# Fitting a minibinder to an arginine-rich face of a phage integrase

An arginine projects from a helix in the middle of this site, with more arginines around it and nonpolar side chains close by. Arginine offers a binder both a charged tip for salt bridges and hydrogen bonds and a hydrocarbon stem to lean on. The target is a phage integrase family protein from Rhodospirillales, possibly just one domain of it.

Target sequence: MSRLRERMIEDMTLAGMAPESQRAYLRSVRQLAAYYRRSPDHLGEDDVRTYLVGLVDKGVARGTFKTALFGIKFFFTRTLDVDWDLFKKDDFGFRNRSGCRMPFPMSTSAVCWAA

Starting binder, a helical design of 84 residues: MTKEQIKRLILRLAENPENAYAALGVLMEADLSTAEYWELDNELFEYLDEQGVDFDEDIPSEEEWERADREKEEVKREVLEEDQ

This is the structural model for those sequences.
């Protein structure tokens, strides 16, 4: 179970990620581990969900939250081969104008998609 | 403590890789603005990366946390004395 950092770096490299993105993802996983004082591979879905909700409650910027989510998701799905429902949704509180939809009968996504 | 004192505390503590997570704990508990937090986090993360700290191998046991807490208080005292 050691060397999780090295495994994650290899996976990010194979995924074609730029070095700056790799550093951001590693930071996100390291912060998760420090929050719980445990190796991140010992955390369950509820632990990770609680952490991410906590970031929203703390009011971190939208880009900061997305980086944390994507880095953690990458680690658990690609490096640990975990398949949690948490990572299959993107309805966290940071979505742009969540529920701000045009009143067309056709969810015409185009209008609310300015961002 | 000032941001500069917190930075010195964090980086000195992290000079021993076994204290890496304790140093992160100091940062996470510090009374800093969001901007100050991310600036120091960036510096600590870069330092830890240079030291090759692994997520799994560096997480201390309860006994190691107690030792790290004692070392943290010693370094904190040193940092505060340097500015007096």

Every structure and binding outcome here is a computer prediction, with nothing measured. Each step edits the working design, meaning the best binder so far.

## Helix 3 and the loop after it

Step 1 makes L24M+W38F+E57K, in binder helix 2, helix 3 and the following loop. The starting design has no reliable placement on the target, so the old residues have no contacts to assign. Predicted binding is about the same. The variant cannot be placed reliably either, and the start remains the working design.

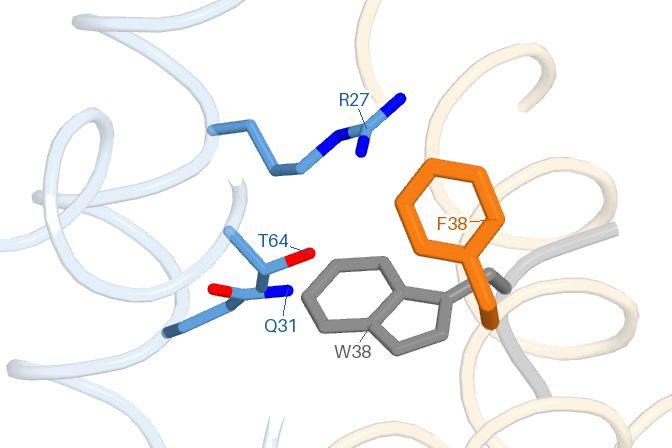
W38F near target Arg27, Gln31 and Thr64, with the old side chain in gray, the new one in orange and target residues in blue. Throughout, dashed lines are the polar contacts of just the one model drawn; a bond that most other predictions lack is treated as absent in the text.

Step 2, D49W+D54L, replaces aspartates in helix 3 and the loop, again without known partners. Predicted binding is weaker, and the edits are dropped. The placement stays uncertain, though removing negative charge plausibly suits such a basic surface poorly.

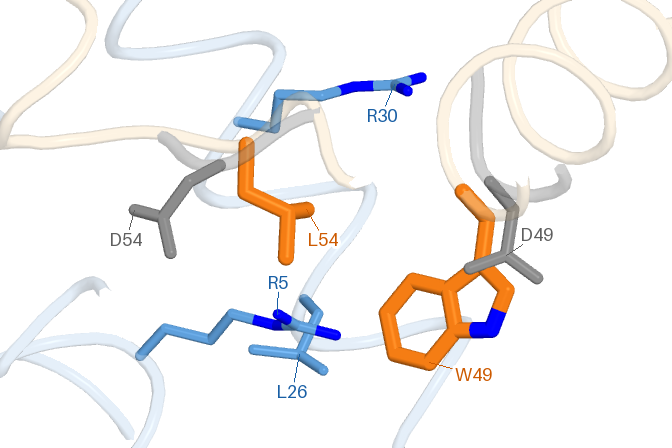
D54L and D49W near target Arg5, Leu26 and Arg30, with the old binder overlaid on the new pose.

Step 3, F45N+V53L+I59F, changes one helix 3 residue and two loop residues, all without assignable contacts. The predicted effect is positive, and this becomes the working design. A defined interface appears: binder Asn45 lies against target Arg27 and hydrogen bonds to target Arg30, while binder Leu53 grazes target Arg5. Binder Phe59 covers target Ala33, Arg37, Arg38 and Ser39. An amide may suit the arginine tips better than a phenyl ring, but the three edits share the credit.

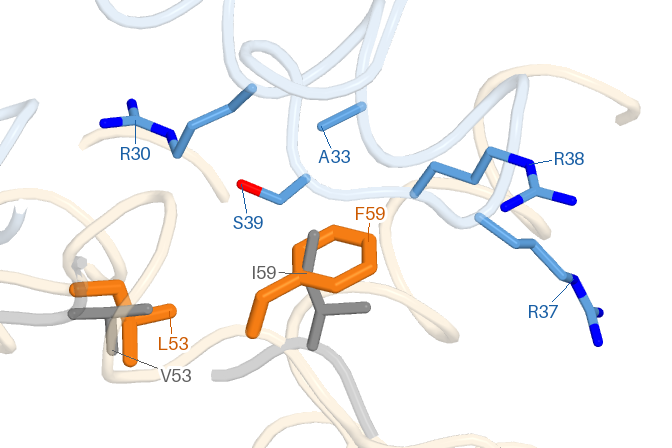
I59F and V53L with target Arg30, Ala33, Arg37, Arg38 and Ser39.

## The loop and helix 4

Step 4 is D56L+W65D. Binder Asp56, in the loop, rests against target Ser2 and Leu4, and binder Trp65, in helix 4, against target Arg37. The modelled interaction gets weaker, so neither edit stays. The binder no longer docks convincingly. An acid near an arginine looks attractive, but it may not replace the broad surface of an indole.

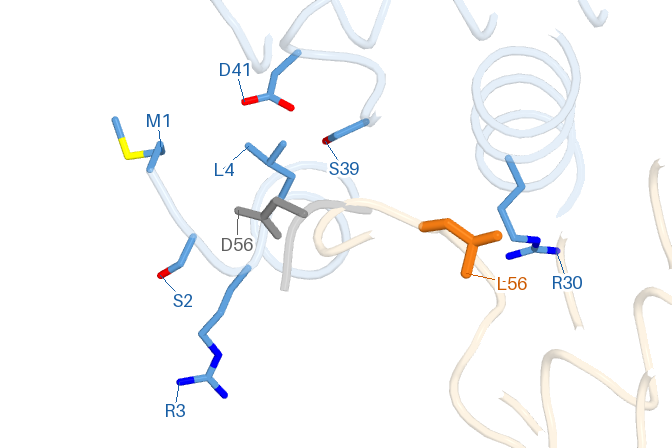
D56L overlaid on the earlier pose, near target Ser2, Arg3 and Leu4.

Step 5 tries Y37E+D49E+W65R. In binder helix 3, Tyr37 brushes target Gln31 and Asp49 forms a salt bridge with target Arg30, while binder Trp65 meets target Arg37. This is expected to be a much weaker binder and is set aside. Its placement is uncertain. Repulsion between binder Arg65 and target Arg37 is one possible cause.

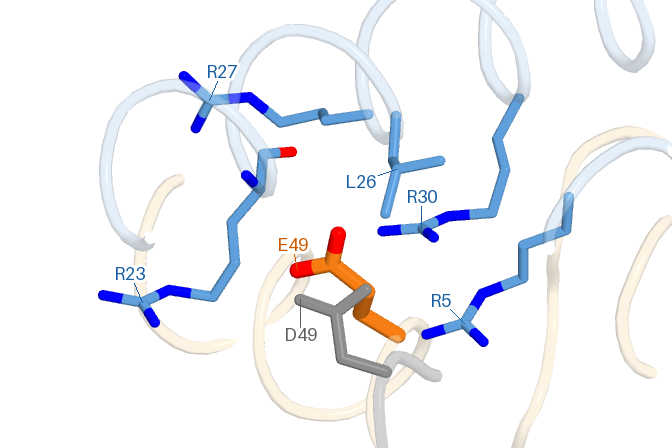
D49E overlaid on the earlier pose, near target Arg23, Arg27 and Arg30.

Step 6 is Y21H+D54M+W65I. Binder Tyr21, in helix 2, lies on target Arg30 and Ala34, binder Asp54 on target Arg3 and Arg5, and binder Trp65 on target Arg37. The combination is predicted to impair binding and is discarded. No dependable pose remains, perhaps because two large rings shrink while an acid beside arginines disappears.

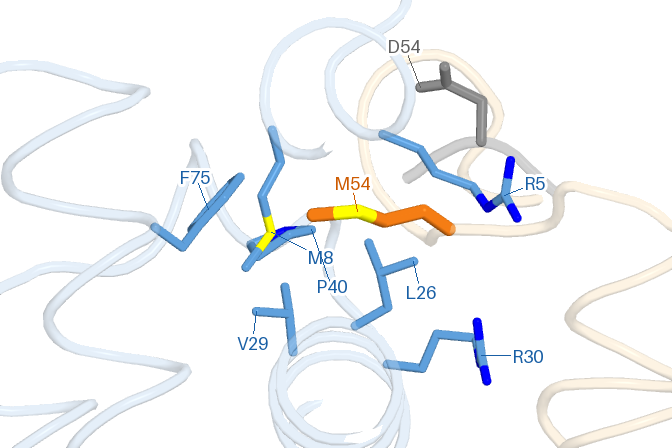
D54M overlaid on the earlier pose, with target Arg5, Met8, Leu26 and Arg30.

Step 7 makes F59I+E71K. Binder Phe59 spans target Ala33 and Arg37 through Ser39, while binder Glu71, in helix 4, has no consistent partner. Predicted binding is essentially unchanged, so the working design stands. Binder Ile59 reaches only target Arg38 and Ser39. A smaller hydrophobe seems adequate, which suggests that the gain in step 3 owes more to its other edits.

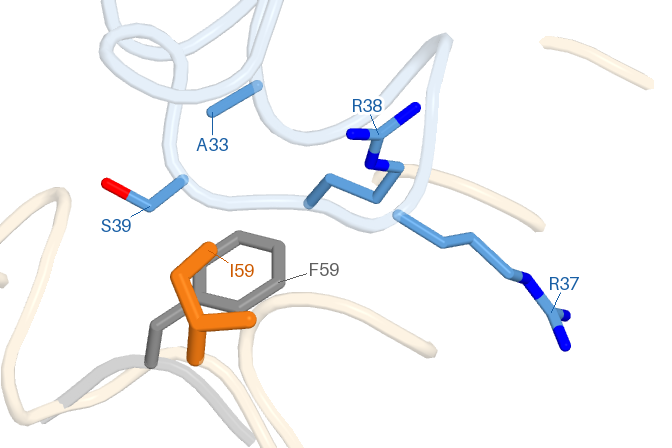
F59I beside target Ala33, Arg37, Arg38 and Ser39.

## Helix 2 and the loop around target Arg30 and Arg5

Step 8 is L24I+G52E. Binder Leu24 sits against target Arg30 and Ala34, and binder Gly52, in the loop, just reaches target Arg5. Predicted binding is much stronger, and both edits are carried forward. Binder Ile24 keeps the old contacts and adds target Gln31, binder Glu52 settles against target Arg5, and binder Asp49 gains target Arg23. Isoleucine's branching may fit the target helix better, and glutamate probably complements the nearby positive charge.

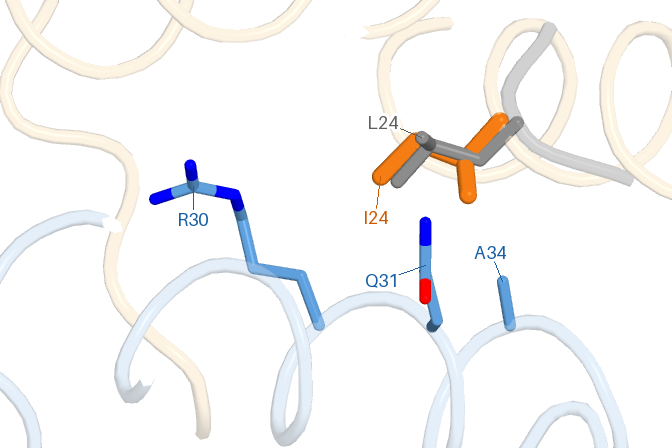
L24I against target Arg30, Gln31 and Ala34.

Step 9, I24L+L53V, restores two starting residues. Binder Ile24 contacts target Arg30, Gln31 and Ala34, while binder Leu53 only skims target Arg5 and Arg30. The predicted effect is strongly negative, and the variant is dropped. Binder Leu24 misses target Gln31, and binder Val53 meets target Arg30. Binder Tyr37 and Asp54 lose hydrogen bonds to target Gln31 and the target Arg5 backbone, respectively, and target Arg27 switches its salt bridge from binder Asp41 to binder Asp49. Small changes in shape apparently spread to the polar contacts.

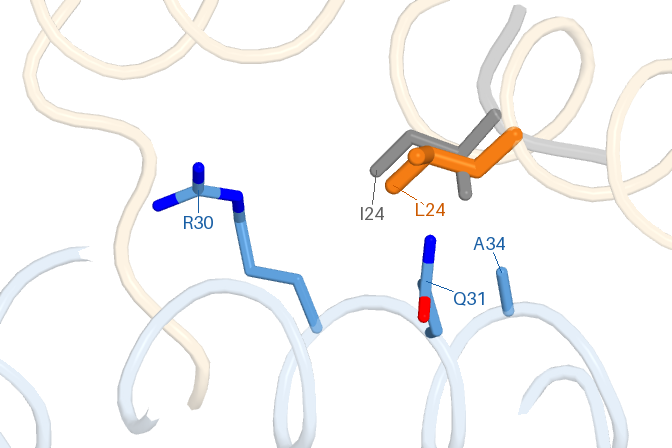
I24L against target Arg30, Gln31 and Ala34.

Step 10 tries N45E+L53E+F59K. Binder Asn45 engages target Arg27 and Arg30, binder Leu53 lightly touches target Arg5 and Arg30, and binder Phe59 covers the patch around target Arg38. The modelled interaction gets far weaker, and nothing is kept. The pose becomes unreliable. A lysine facing target Arg37 and Arg38 is a likely liability, and the two new acids do not compensate.

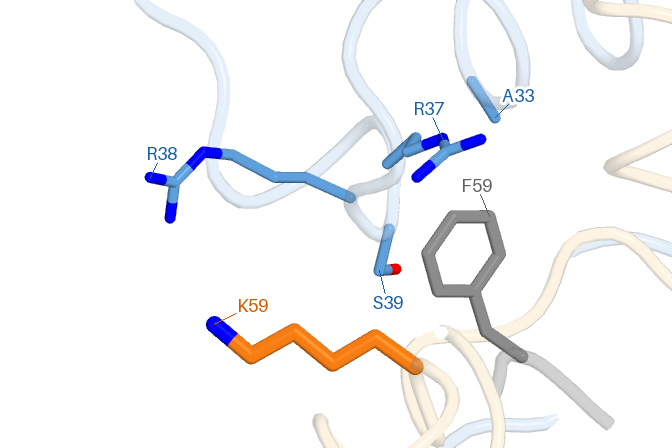
F59K beside target Ala33, Arg37, Arg38 and Ser39.

Step 11 is D41S+E52G+F59E. Binder Asp41, in helix 3, has a salt bridge to target Arg27 and a hydrogen bond to target Gln31. Binder Glu52 lies on target Arg5, and binder Phe59 on its usual patch. Predicted binding is much weaker, so the working design stays. In a shifted pose, binder Ser41 hardly reaches target Gln31, binder Gly52 has no stable partner, and binder Glu59 touches target Arg38 and hydrogen bonds to target His42. New salt bridges elsewhere apparently cannot repay the losses, which include binder Tyr21 leaving target Arg30.

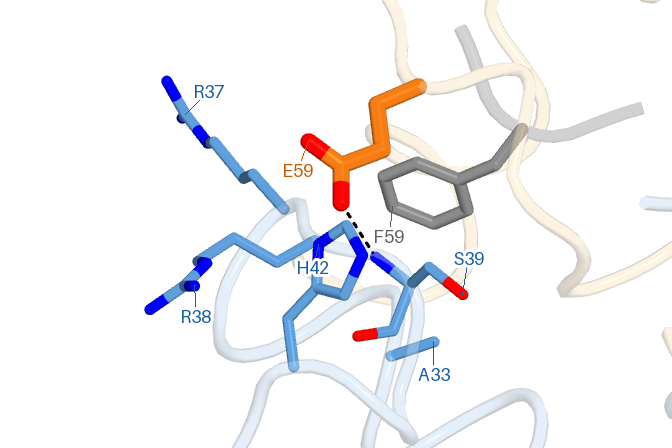
F59E with target Ala33, Arg37, Arg38, Ser39 and His42.

Step 12, E52L+D54S+F55G, lies entirely in the loop. Binder Glu52 touches target Arg5, and binder Asp54 contacts target Arg3 and Arg5 while hydrogen bonding to the backbone of target Leu4 and Arg5. Binder Phe55 nests among target Leu4, Arg5, Met8, Leu26, Val29, Arg30, Pro40 and Phe75, its backbone bonded to target Ser39. The edits are predicted to impair binding severely and are discarded. No trustworthy pose survives. Emptying that largely hydrophobic pocket is a likely cause, although two acids go at the same time.

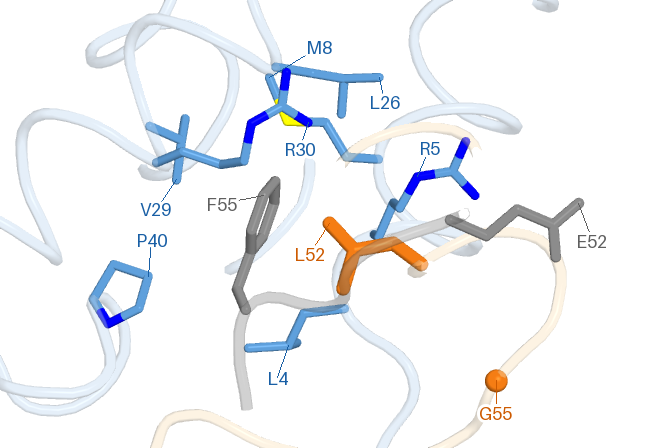
F55G and E52L overlaid on the earlier pose, with target Leu4, Arg5, Met8, Leu26 and Val29.

Step 13, I24F+D54E, enlarges the binder residues facing target Arg30, Gln31 and Ala34 and target Arg3 through Arg5, respectively. This is expected to be a far weaker binder and is not kept. Binder Phe24 retains the same neighbours, but binder Leu48 loses target Arg30. Binder Glu54 adds a hydrogen bond to the backbone of target Glu6 while approaching that residue's negative charge. Crowding by the ring, repulsion between the acids, or both could explain the result.

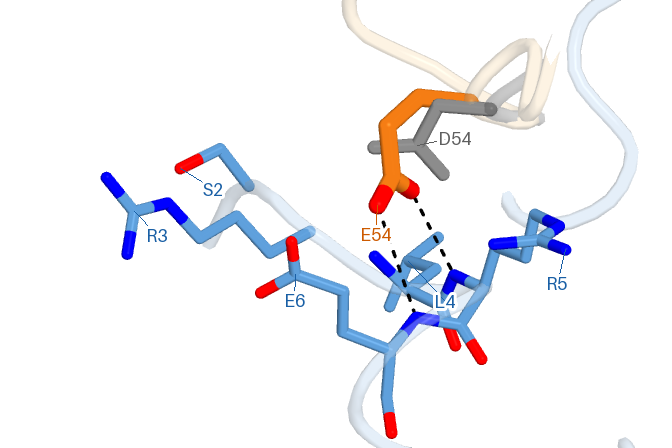
D54E beside target Ser2, Arg3, Leu4, Arg5 and Glu6.

Step 14 makes L53E+F59D+K76R. Binder Leu53 grazes target Arg5 and Arg30, binder Phe59 covers target Ala33 and Arg37 through Ser39, and binder Lys76, in helix 4, makes no lasting contact. The predicted effect is large and negative, so the edits go. Binder Glu53 bonds to the backbone of target Met1, binder Asp59 forms a salt bridge with target Arg38 and hydrogen bonds to target Ser39 and His42, and binder Arg76 stays free. As in step 11, however, the pose moves, binder Tyr21 leaves target Arg30, and binder position 41 loses its bridge to target Arg27. Attractive contacts at the edge may be pulling the centre out of register.

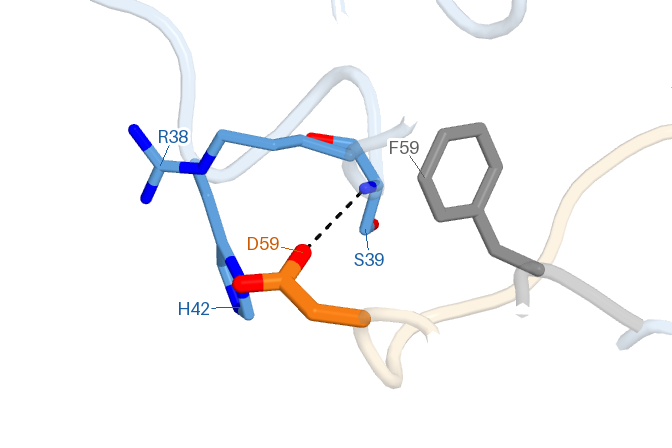
F59D near target Arg38, Ser39 and His42, with the old binder overlaid on the new pose.

## The rim of the interface

Step 15 is A22L+E46A+E57R. Binder Ala22, in helix 2, and Glu46, in helix 3, have no regular target partners, while binder Glu57 forms a salt bridge with target Arg3. The modelled interaction gets much stronger, and all three edits enter the working design. Binder Leu22 brushes target Arg37, binder Ala46 stays out of contact, and binder Arg57 sits near the like charge of target Arg3. Binder Lys72 is no longer close to target Arg37, which may relieve some repulsion, but the contacts do not explain a gain this large.

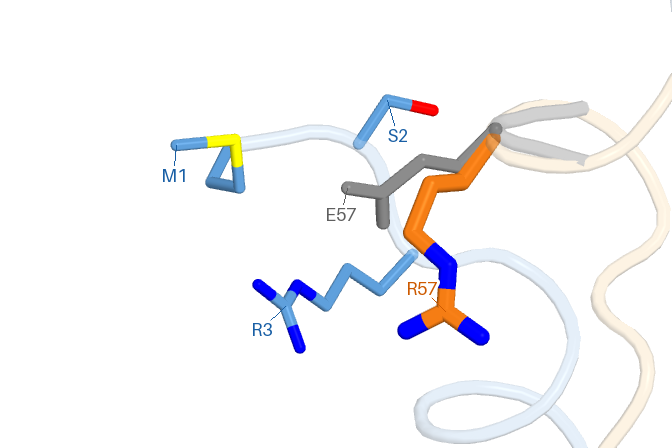
E57R near target Met1, Ser2 and Arg3.

Step 16 tries L32Y+D54F. Binder Leu32, between helices 2 and 3, has no persistent contact, while binder Asp54 lies against target Arg3 and Arg5 and bonds to the latter's backbone. Predicted binding is far weaker, and the pair is dropped. The binder cannot be placed with confidence. A phenyl ring lacks both the charge and the hydrogen bond acceptors of aspartate, which probably matters, though the tyrosine may contribute.

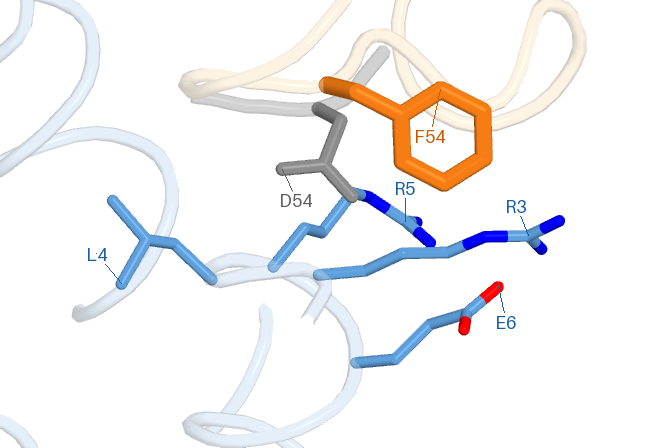
D54F beside target Arg3, Leu4, Arg5 and Glu6.

Step 17 is G25L+W38T. Binder Gly25, in helix 2, scarcely meets target Ala34, and binder Trp38, in helix 3, rests on target Thr64. The pair is predicted to improve binding and is kept. Binder Leu25 lies against target Ala34 and Arg37, while binder Thr38 has no stable contact. Leucine plausibly fills space that glycine leaves empty and also favors a helix, though its effect is not isolated.

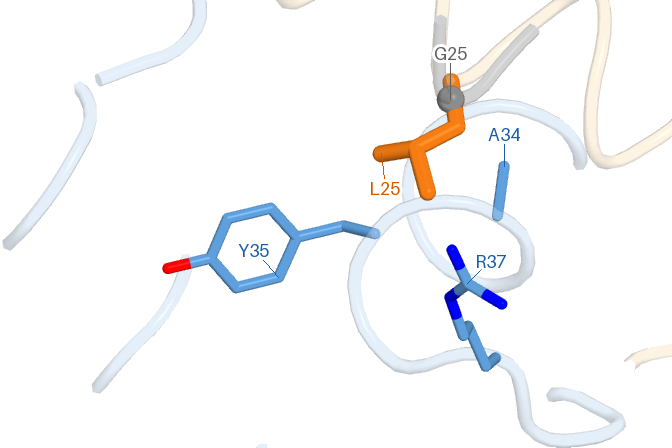
G25L with target Ala34, Tyr35 and Arg37.

Step 18 makes M28L+T34I. Binder Met28, in helix 2, lies along target Gln31 and Tyr35, and binder Thr34, in helix 3, grazes target Val111. This is expected to be a much weaker binder and is set aside. Binder Leu28 keeps both neighbours and adds a backbone hydrogen bond to target Lys58, and binder Ile34 meets target Gly59. The binder moves, however, losing its Asp41 bridge to target Arg27, its Leu48 contact with target Arg30 and its Asp56 hydrogen bond to target Leu4. Again, peripheral gains seem to come at the centre's expense.

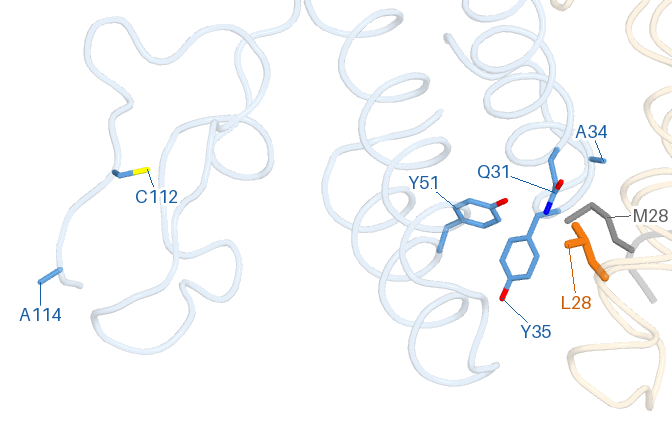
M28L with target Gln31, Ala34, Tyr35 and Tyr51.

## The interface as a whole

The best design overall comes from step 17 and carries A22L+L24I+G25L+W38T+F45N+E46A+G52E+V53L+E57R+I59F. Its predicted binding is far stronger than the start's, and its interface is modelled with confidence.

Final sequence: MTKEQIKRLILRLAENPENAYLAILVLMEADLSTAEYTELDNELNAYLDEQELDFDRDFPSEEEWERADREKEEVKREVLEEDQ

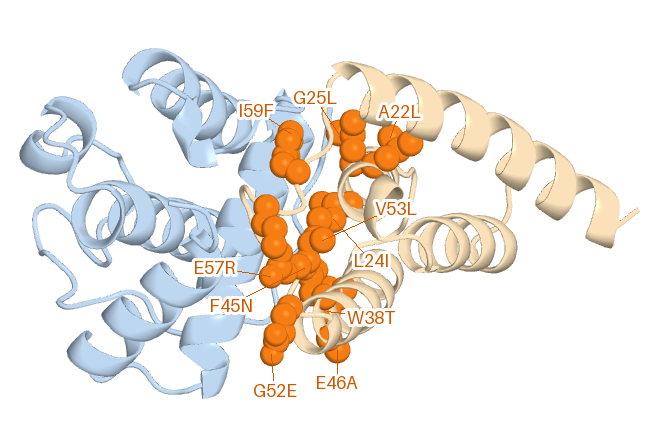
The final complex, with the target in pale blue, the binder in pale orange and side chains that differ from the start as orange spheres.

Because every step combines edits, preferences at single positions are inferences. The predictions favor a nonpolar face on binder helix 2, with Tyr21, Ile24, Leu25 and Met28 covering the stretch from target Arg30 to Arg37. They also favor binder Phe55 in the hydrophobic pocket, Phe or Ile at binder position 59, and binder Trp65 against target Arg37.

Around that packing, the favored polar groups are mostly short. Binder Asp41 pairs with target Arg27 and, like binder Tyr37, hydrogen bonds to target Gln31. Binder Asn45, Leu48 and Asp49 surround target Arg30, and binder Asp69 pairs with target Arg37. Binder Glu52, Asp54 and Asp56 line the target's N-terminal segment, with both aspartates bonding to its backbone.

The predictions argue against combinations that replace binder Asp54, even with glutamate, remove the ring at binder position 55 or 65, put either charge at 59, or swap binder Ile24 for Leu or Phe. Extra salt bridges alone do not ensure stronger predicted binding. On this basic surface, the model favors acids that reach their partners while the central packing stays in place.